Side-chain recognition between an antibody Fv and a hemerythrin-related protein

The target was a hemerythrin-related protein from Treponema: MDDFVSWDASYDLGIEYVDKQHRRLVELINELYHACLGEKGELEEKFKHVMKELVEYVMIHFKDEEKIMEEINYPNIKEHKQHHENFVKKILQSVNDYRNGKQFVPNTFVRFLRDWLFNHILISDKEWAKFYFANKK

The starting Fv had these heavy (HC) and light (LC) chains, each numbered sequentially: VH: QVQLVQSGAEVKKPGASVKVSCKASGYDFTLFLINWMRQAPGQGLEWMGWIIPLYSITKYADKFQGRVTFTLDTSISTAYMELSRLRSDDTAVYYCARSVILDLSSKYWGQGTLVTVSS VL: DVVMTQSPLSLPVTLGQPASISCRSSQSLDDFLFGTDLHWYLQKPGQSPQLLIYKVSNRASGVPDRFSGSGSGTDFTLKISRVEAEDVGVYYCMQDTYIPATFGQGTKLEIK

Co-folded model of the target and the binder:
Amino acid sequence: MDDFVSWDASYDLGIEYVDKQHRRLVELINELYHACLGEKGELEEKFKHVMKELVEYVMIHFKDEEKIMEEINYPNIKEHKQHHENFVKKILQSVNDYRNGKQFVPNTFVRFLRDWLFNHILISDKEWAKFYFANKK
Amino acid sequence: QVQLVQSGAEVKKPGASVKVSCKASGYDFTLFLINWMRQAPGQGLEWMGWIIPLYSITKYADKFQGRVTFTLDTSISTAYMELSRLRSDDTAVYYCARSVILDLSSKYWGQGTLVTVSS
Amino acid sequence: DVVMTQSPLSLPVTLGQPASISCRSSQSLDDFLFGTDLHWYLQKPGQSPQLLIYKVSNRASGVPDRFSGSGSGTDFTLKISRVEAEDVGVYYCMQDTYIPATFGQGTKLEIK
Repeated sequence: MDDFVSWDASYDLGIEYVDKQHRRLVELINELYHACLGEKGELEEKFKHVMKELVEYVMIHFKDEEKIMEEINYPNIKEHKQHHENFVKKILQSVNDYRNGKQFVPNTFVRFLRDWLFNHILISDKEWAKFYFANKK
Repeated sequence: QVQLVQSGAEVKKPGASVKVSCKASGYDFTLFLINWMRQAPGQGLEWMGWIIPLYSITKYADKFQGRVTFTLDTSISTAYMELSRLRSDDTAVYYCARSVILDLSSKYWGQGTLVTVSS
Repeated sequence: DVVMTQSPLSLPVTLGQPASISCRSSQSLDDFLFGTDLHWYLQKPGQSPQLLIYKVSNRASGVPDRFSGSGSGTDFTLKISRVEAEDVGVYYCMQDTYIPATFGQGTKLEIK
């Protein structure tokens, strides 16, 4: 089974329910990728279903992360919220462009999701996680 | 359980602005779209746009771009629609409705707000 | 913008008889990735619209099974197998396959 995105345990932030949410997002991206591989006849319904679930879960996940950052008084929370908002806006813009007759290439979109998510987890989320653990001790 | 309750009827003069409120209850206000529609007397329904309360992300129908603004007060789970430079043909019942992202069908509508624009 | 055209615009029906409402879009609503987002609403006199059918053929919860929807591409139909007095009102089709979402002009169903 060729997963599009492989989660490595070394990428965990050390906050169990956030790490679980990140792993669920990777699962959804992999499901979306597999929906793009041309299992014909069912692509329409499967892709839309997974896409809807992904967008909803992204929003829940971002809200949960932002709540943690508020609780710990993370100093760069405003920039982090902006990254979250920009990602949601880019997803919605892509869907809107498709619905207005622009070409939508599912593989390109799924690669965008992967690249954004990993850069965000590996850089931005690790920064607030470091602050989280520094303030626990 | 999901409920949308709108502000009361308004009478306005041409050139004024109106702000209609839509108070939501029974669900997580931040995770669902609020659509705005209107219906002129004796006419059909017209979609005006939507707002996502999380991050206040908006989409306006081109017809209303530049005259309509959607805003929120998340502390009281309330969405607002403001329409400026009112004309007599803006007389309508204005509706809010809740939807999920990527699916604008909605089971849950506000009761409607009549806005009358007359000199 | 996708133009939704309903026919008839006025539909007098005898109680207990079938009724059929047509909705045609200016372009295909079938979408390979996102499905066919054609919906039907009933607006009873003095009320907000209520969702009857979503995604062509799915009845919303609480909607009687005498209502059914069908169609594809540009042509869609709402059928009522046996019209009852409570079915009086204006029926709207609505598409959200494309942005902006657009409604048909409405079909007024009356008991004759």

All structures were computed models, and the binding outcomes drawn from them were predictions, not measurements.

The first mutant, LC L33D, changed a CDR-L1 leucine that lay among target Phe47, Tyr98, Phe104 and Pro106. The predicted effect on binding was detrimental. The mutant could not be placed reliably on the target, but a carboxylate would probably be costly to bury in this largely aromatic pocket.

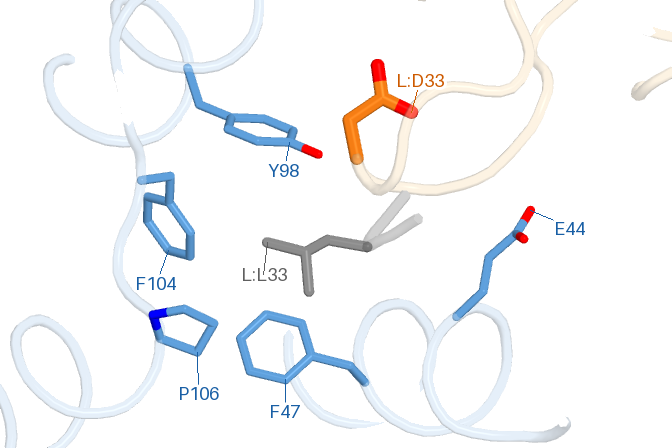
LC L33D is overlaid on the earlier pose near target Phe47, Tyr98, Phe104 and Pro106, with the old side chain gray, the new one orange and target residues blue. These views use one predicted model apiece and draw its polar contacts as dashes; the text follows the consensus of the predictions, so the two can differ.

HC Y55L replaced a CDR-H2 tyrosine that hydrogen-bonded to target Glu66 and rested against His84 and Glu85. Under this mutation, predicted binding was far worse. No dependable complex emerged, although leucine lacks both the hydroxyl and the flat ring that presumably suited this polar patch.

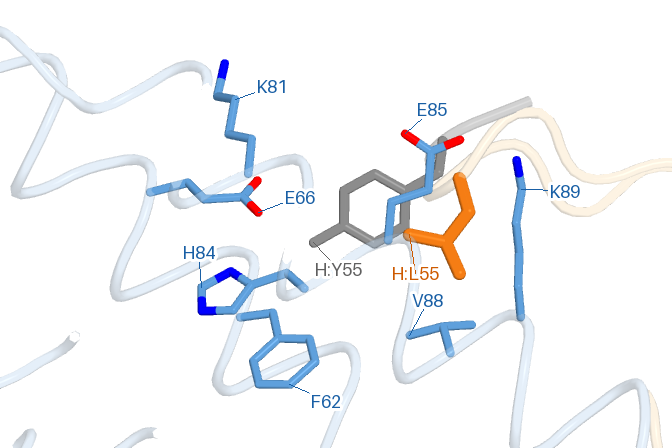
HC Y55L is overlaid on the earlier pose near target Glu66, His84 and Glu85.

HC L31Y altered a CDR-H1 leucine in contact with target Met59 and Ile60. After the change, the Fv was expected to bind more loosely. Its placement was uncertain, and the larger ring may have fitted poorly against these helical residues.

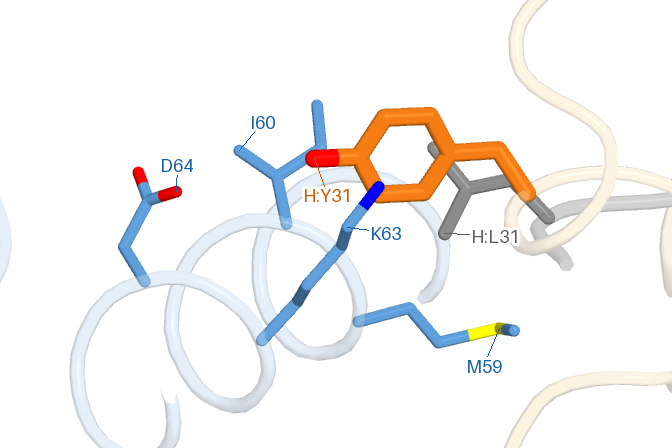
HC L31Y is shown with target Met59, Ile60, Lys63 and Asp64.

LC F34H exchanged a CDR-L1 phenylalanine that touched target Lys48, Met51, Val95 and Tyr98 and made a backbone hydrogen bond to Lys48. The mutation left the Fv a weaker predicted binder. The new contacts could not be established, but histidine's smaller, more polar ring was probably a poor match for this mostly nonpolar surface.

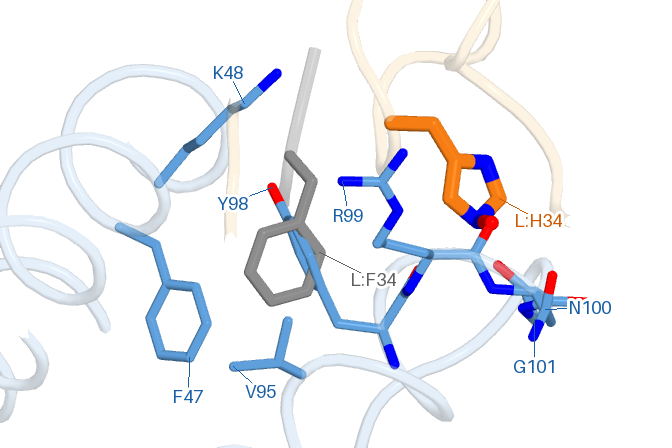
LC F34H is shown with target Phe47, Lys48, Val95 and Tyr98.

HC W50V shortened a CDR-H2 tryptophan that only grazed target Leu92. The mutant showed poorer computed binding and had no well-defined position on the target. So slight a contact did not explain the loss; the indole may have supported the neighboring loops.

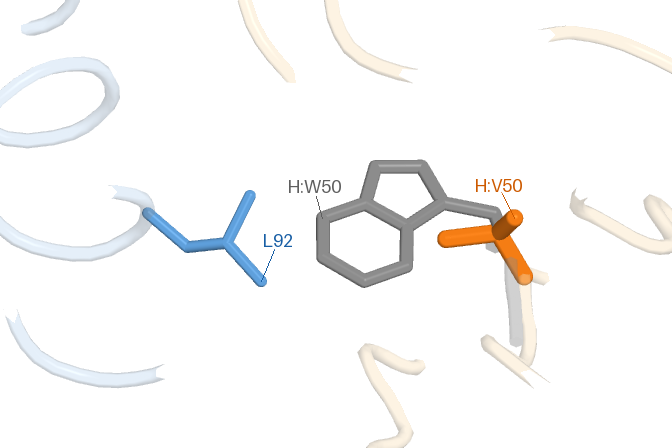
HC W50V is shown beside target Leu92.

HC Y55R returned to the tyrosine beside target Glu66, His84 and Glu85. Set against the best design so far, still the starting Fv, this mutant was predicted to be a far weaker binder. Its geometry was unresolved. Since neither leucine nor arginine substituted for tyrosine, the site seemed to need the phenol's shape and hydrogen bond more than nonpolar bulk or a complementary charge.

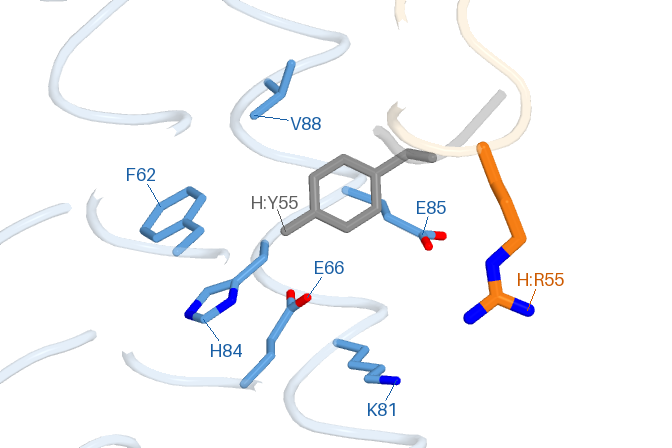
HC Y55R is shown with target Glu66, Lys81, His84 and Glu85.

LC D31E lengthened a CDR-L1 aspartate that lay against target Tyr98 and hydrogen-bonded to it. The predicted effect was about neutral, and aspartate was retained. Glutamate made the same contacts, suggesting that either carboxylate could serve. Elsewhere, contacts of HC Leu31 with target Met59 and of LC Asp96 with target Arg99 lapsed without evident cost.

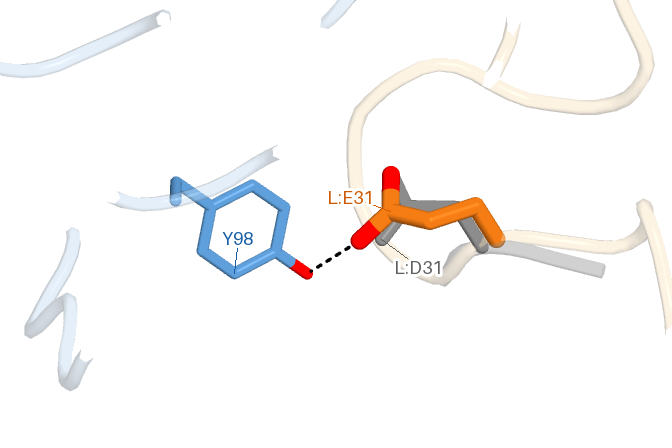
LC D31E is shown beside target Tyr98.

LC F32W enlarged a CDR-L1 phenylalanine that rested on target Leu43. Under this mutation, modeled binding was better, and the mutant became the best design so far. Tryptophan kept the contact with Leu43 and also reached target Lys40, so the gain plausibly came from a longer aromatic side chain covering more of the helix.

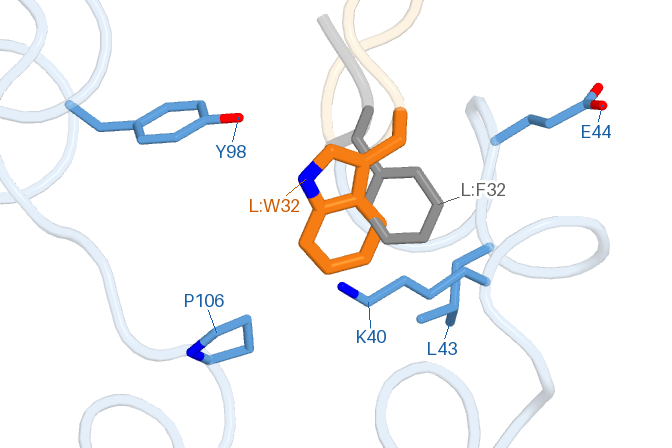
LC F32W is shown with target Lys40, Leu43, Glu44, Tyr98 and Pro106.

HC I52L moved the branch point of a CDR-H2 side chain that touched target Met59 and Leu92. After this change, the Fv was predicted to bind more tightly, and the mutation was carried forward with LC F32W. Leucine retained only Met59, while HC Leu31 lost target Ile60 and HC Asp103 lost a salt bridge to target Lys52. These contacts did not account for the improvement.

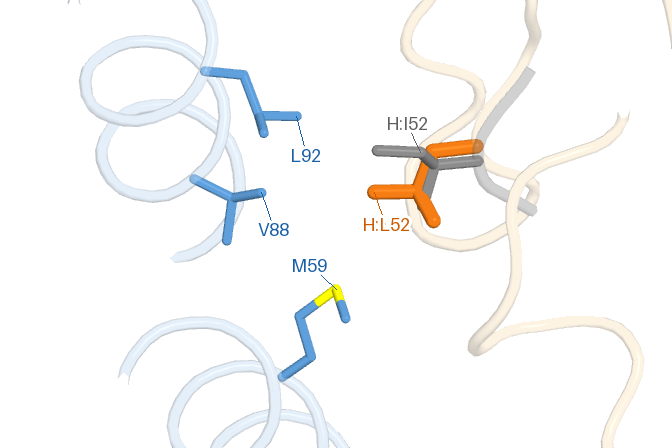
HC I52L is shown with target Met59, Val88 and Leu92.

LC F34D put an acid in place of the phenylalanine, which now lay against target Phe47, Lys48, Val95 and Tyr98. It left the Fv a weaker binder in the prediction. Aspartate kept Tyr98, made a backbone hydrogen bond to Lys48 and formed a salt bridge with target Arg99, whose bond to LC Asp96 disappeared. The ion pair apparently did not repay the lost nonpolar contact with Phe47 and Val95.

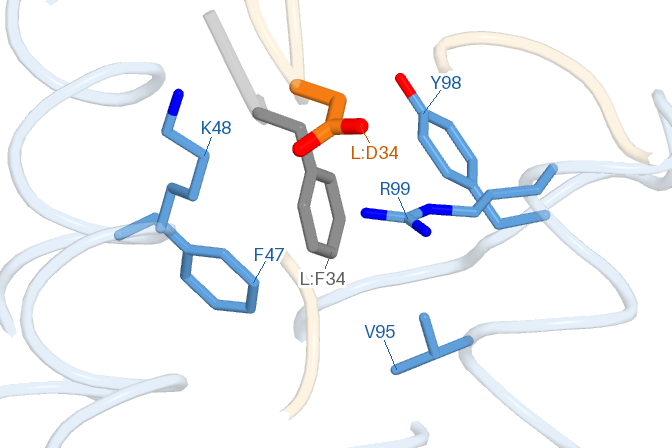
LC F34D is shown with target Phe47, Lys48, Val95, Tyr98 and Arg99.

LC F34R gave the opposite charge to the same position, where phenylalanine spanned target Phe47, Lys48, Val95 and Tyr98. This mutant showed poorer predicted binding. Arginine made the backbone bond to Lys48 and touched Tyr98, but sat against the like-charged target Arg99, which lost its links to LC Asp37 and LC Asp96. Repulsion may have contributed, though histidine, aspartate and arginine together pointed to a need for a hydrophobic ring.

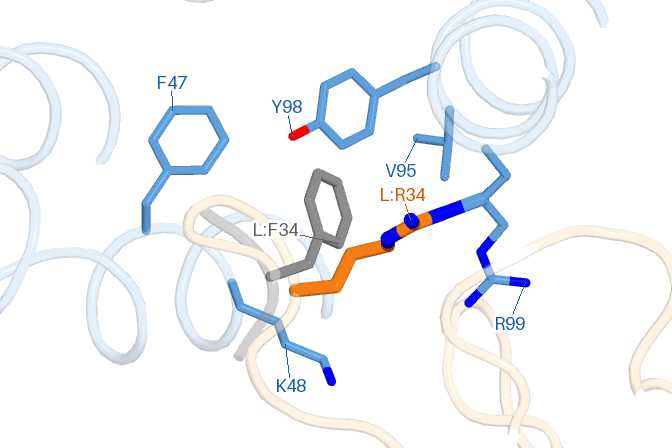
LC F34R is shown with target Phe47, Lys48, Val95, Tyr98 and Arg99.

LC W32Y replaced the tryptophan adopted earlier, which in the current model only brushed target Glu44. Compared with the best design so far, the mutant was a roughly equivalent predicted binder, and tryptophan stayed. Tyrosine contacted target Leu43 and formed a main-chain hydrogen bond with Glu44, while LC Leu33 also reached Leu43 and LC Phe34 regained its backbone bond to target Lys48. Either extended aromatic side chain seemed adequate here.

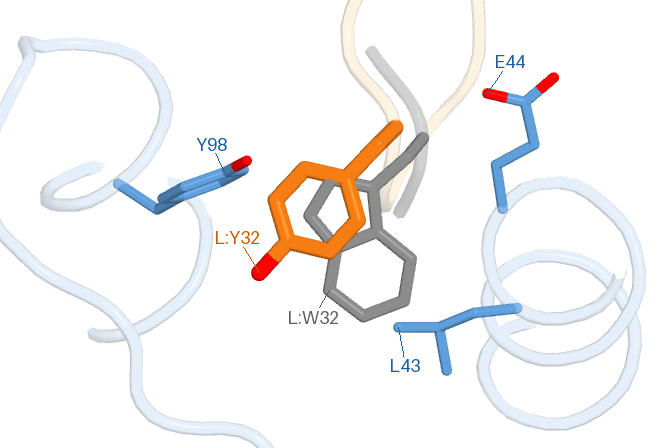
LC W32Y is shown with target Leu43, Glu44 and Tyr98.

HC I101L changed a CDR-H3 isoleucine seated on target Val55 and Met59. The computed effect on binding was strongly detrimental. Leucine touched the same residues, and only a contact between LC Ile99 and target Arg99 was lost, which hardly explained so large a drop. Isoleucine's β-branched shape may have mattered to the fit or to the loop's conformation.

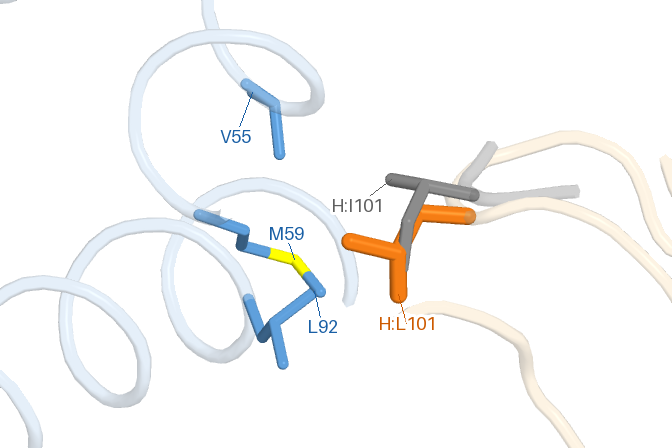
HC I101L is shown with target Val55, Met59 and Leu92.

HC K107E reversed the charge of a CDR-H3 residue that had no persistent contact with the target. Under this mutation, predicted binding was better, and it joined LC F32W and HC I52L in the best design so far. Glutamate made no lasting contact either, but HC Trp50 settled against target Leu92, HC Ile101 reached target Glu56, and LC Trp32 gained a main-chain hydrogen bond with target Glu44. The benefit was presumably indirect, through loop positioning or longer-range attraction to the lysines of the site.

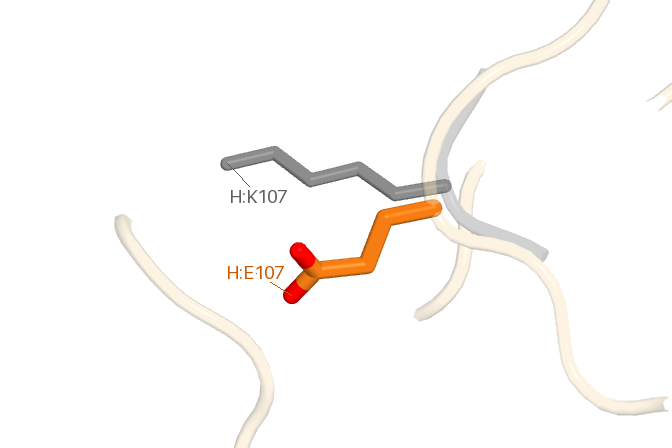
HC K107E is shown with no target residue near enough to be drawn.

LC D37W replaced a CDR-L1 aspartate that formed salt bridges with target Lys48 and Arg99. After the mutation, the Fv was expected to bind more loosely. Tryptophan leaned on Lys48 but could form neither ion pair, suggesting that charge mattered more than bulk between these basic residues.

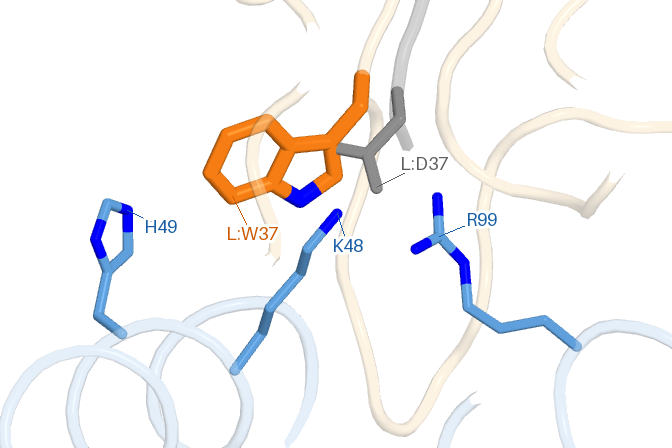
LC D37W is shown with target Lys48, His49 and Arg99.

HC I101M revisited the isoleucine, which by then contacted target Val55, Glu56, Met59 and Leu92. The change left the Fv a much weaker predicted binder. Methionine kept all but Glu56, and LC Phe34 gained a backbone hydrogen bond to target Lys48. As with leucine, the contacts explained little, which supported the inference that isoleucine's compact, branched shape was important.

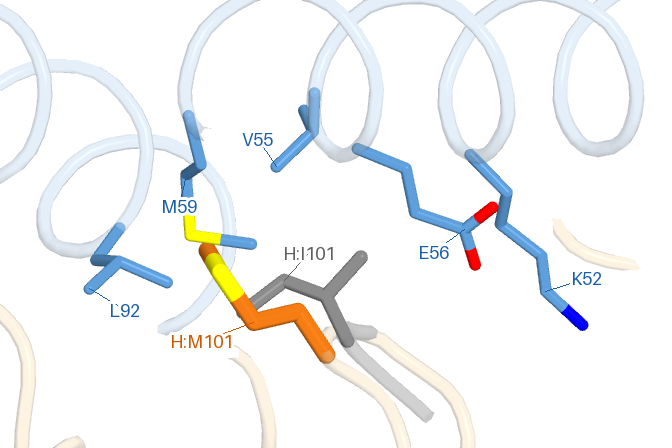
HC I101M is shown with target Val55, Glu56, Met59 and Leu92.

The best design overall was HC I52L + HC K107E + LC F32W. Its interface was modeled with confidence, and it was predicted to bind far better than the starting Fv.

Its sequence was: VH: QVQLVQSGAEVKKPGASVKVSCKASGYDFTLFLINWMRQAPGQGLEWMGWILPLYSITKYADKFQGRVTFTLDTSISTAYMELSRLRSDDTAVYYCARSVILDLSSEYWGQGTLVTVSS VL: DVVMTQSPLSLPVTLGQPASISCRSSQSLDDWLFGTDLHWYLQKPGQSPQLLIYKVSNRASGVPDRFSGSGSGTDFTLKISRVEAEDVGVYYCMQDTYIPATFGQGTKLEIK

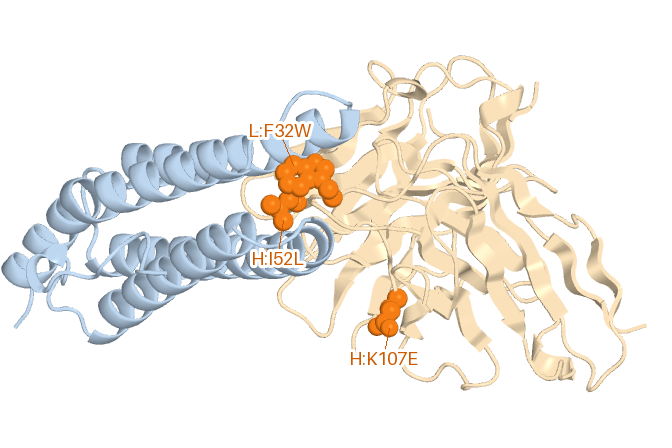
The final complex is shown with the target pale blue, the Fv pale orange and the side chains changed by HC I52L + HC K107E + LC F32W as orange spheres.

Taken together, the predictions favored closely fitted nonpolar side chains along the target's helices. The patch around target Val55, Met59 and Ile60 preferred isoleucine at HC 101 and leucine at HC 31 and HC 52, with tryptophan at HC 50 beside target Leu92. The region around target Phe47 and Tyr98 favored LC Leu33 and LC Phe34, flanked by tryptophan or tyrosine at LC 32. The favored polar partners were HC Tyr55 at target Glu66, LC Asp37 between target Lys48 and Arg99, and either acidic residue at LC 31. Away from direct contact, glutamate was preferred to lysine at HC 107.

The changes most to be avoided were those tried at HC Tyr55 and HC Ile101, where even an isomer of isoleucine carried a large predicted cost. The predictions also disfavored polar or charged residues at LC 33 and LC 34, a bulky ring at HC 31 or LC 37, and a small side chain at HC 50.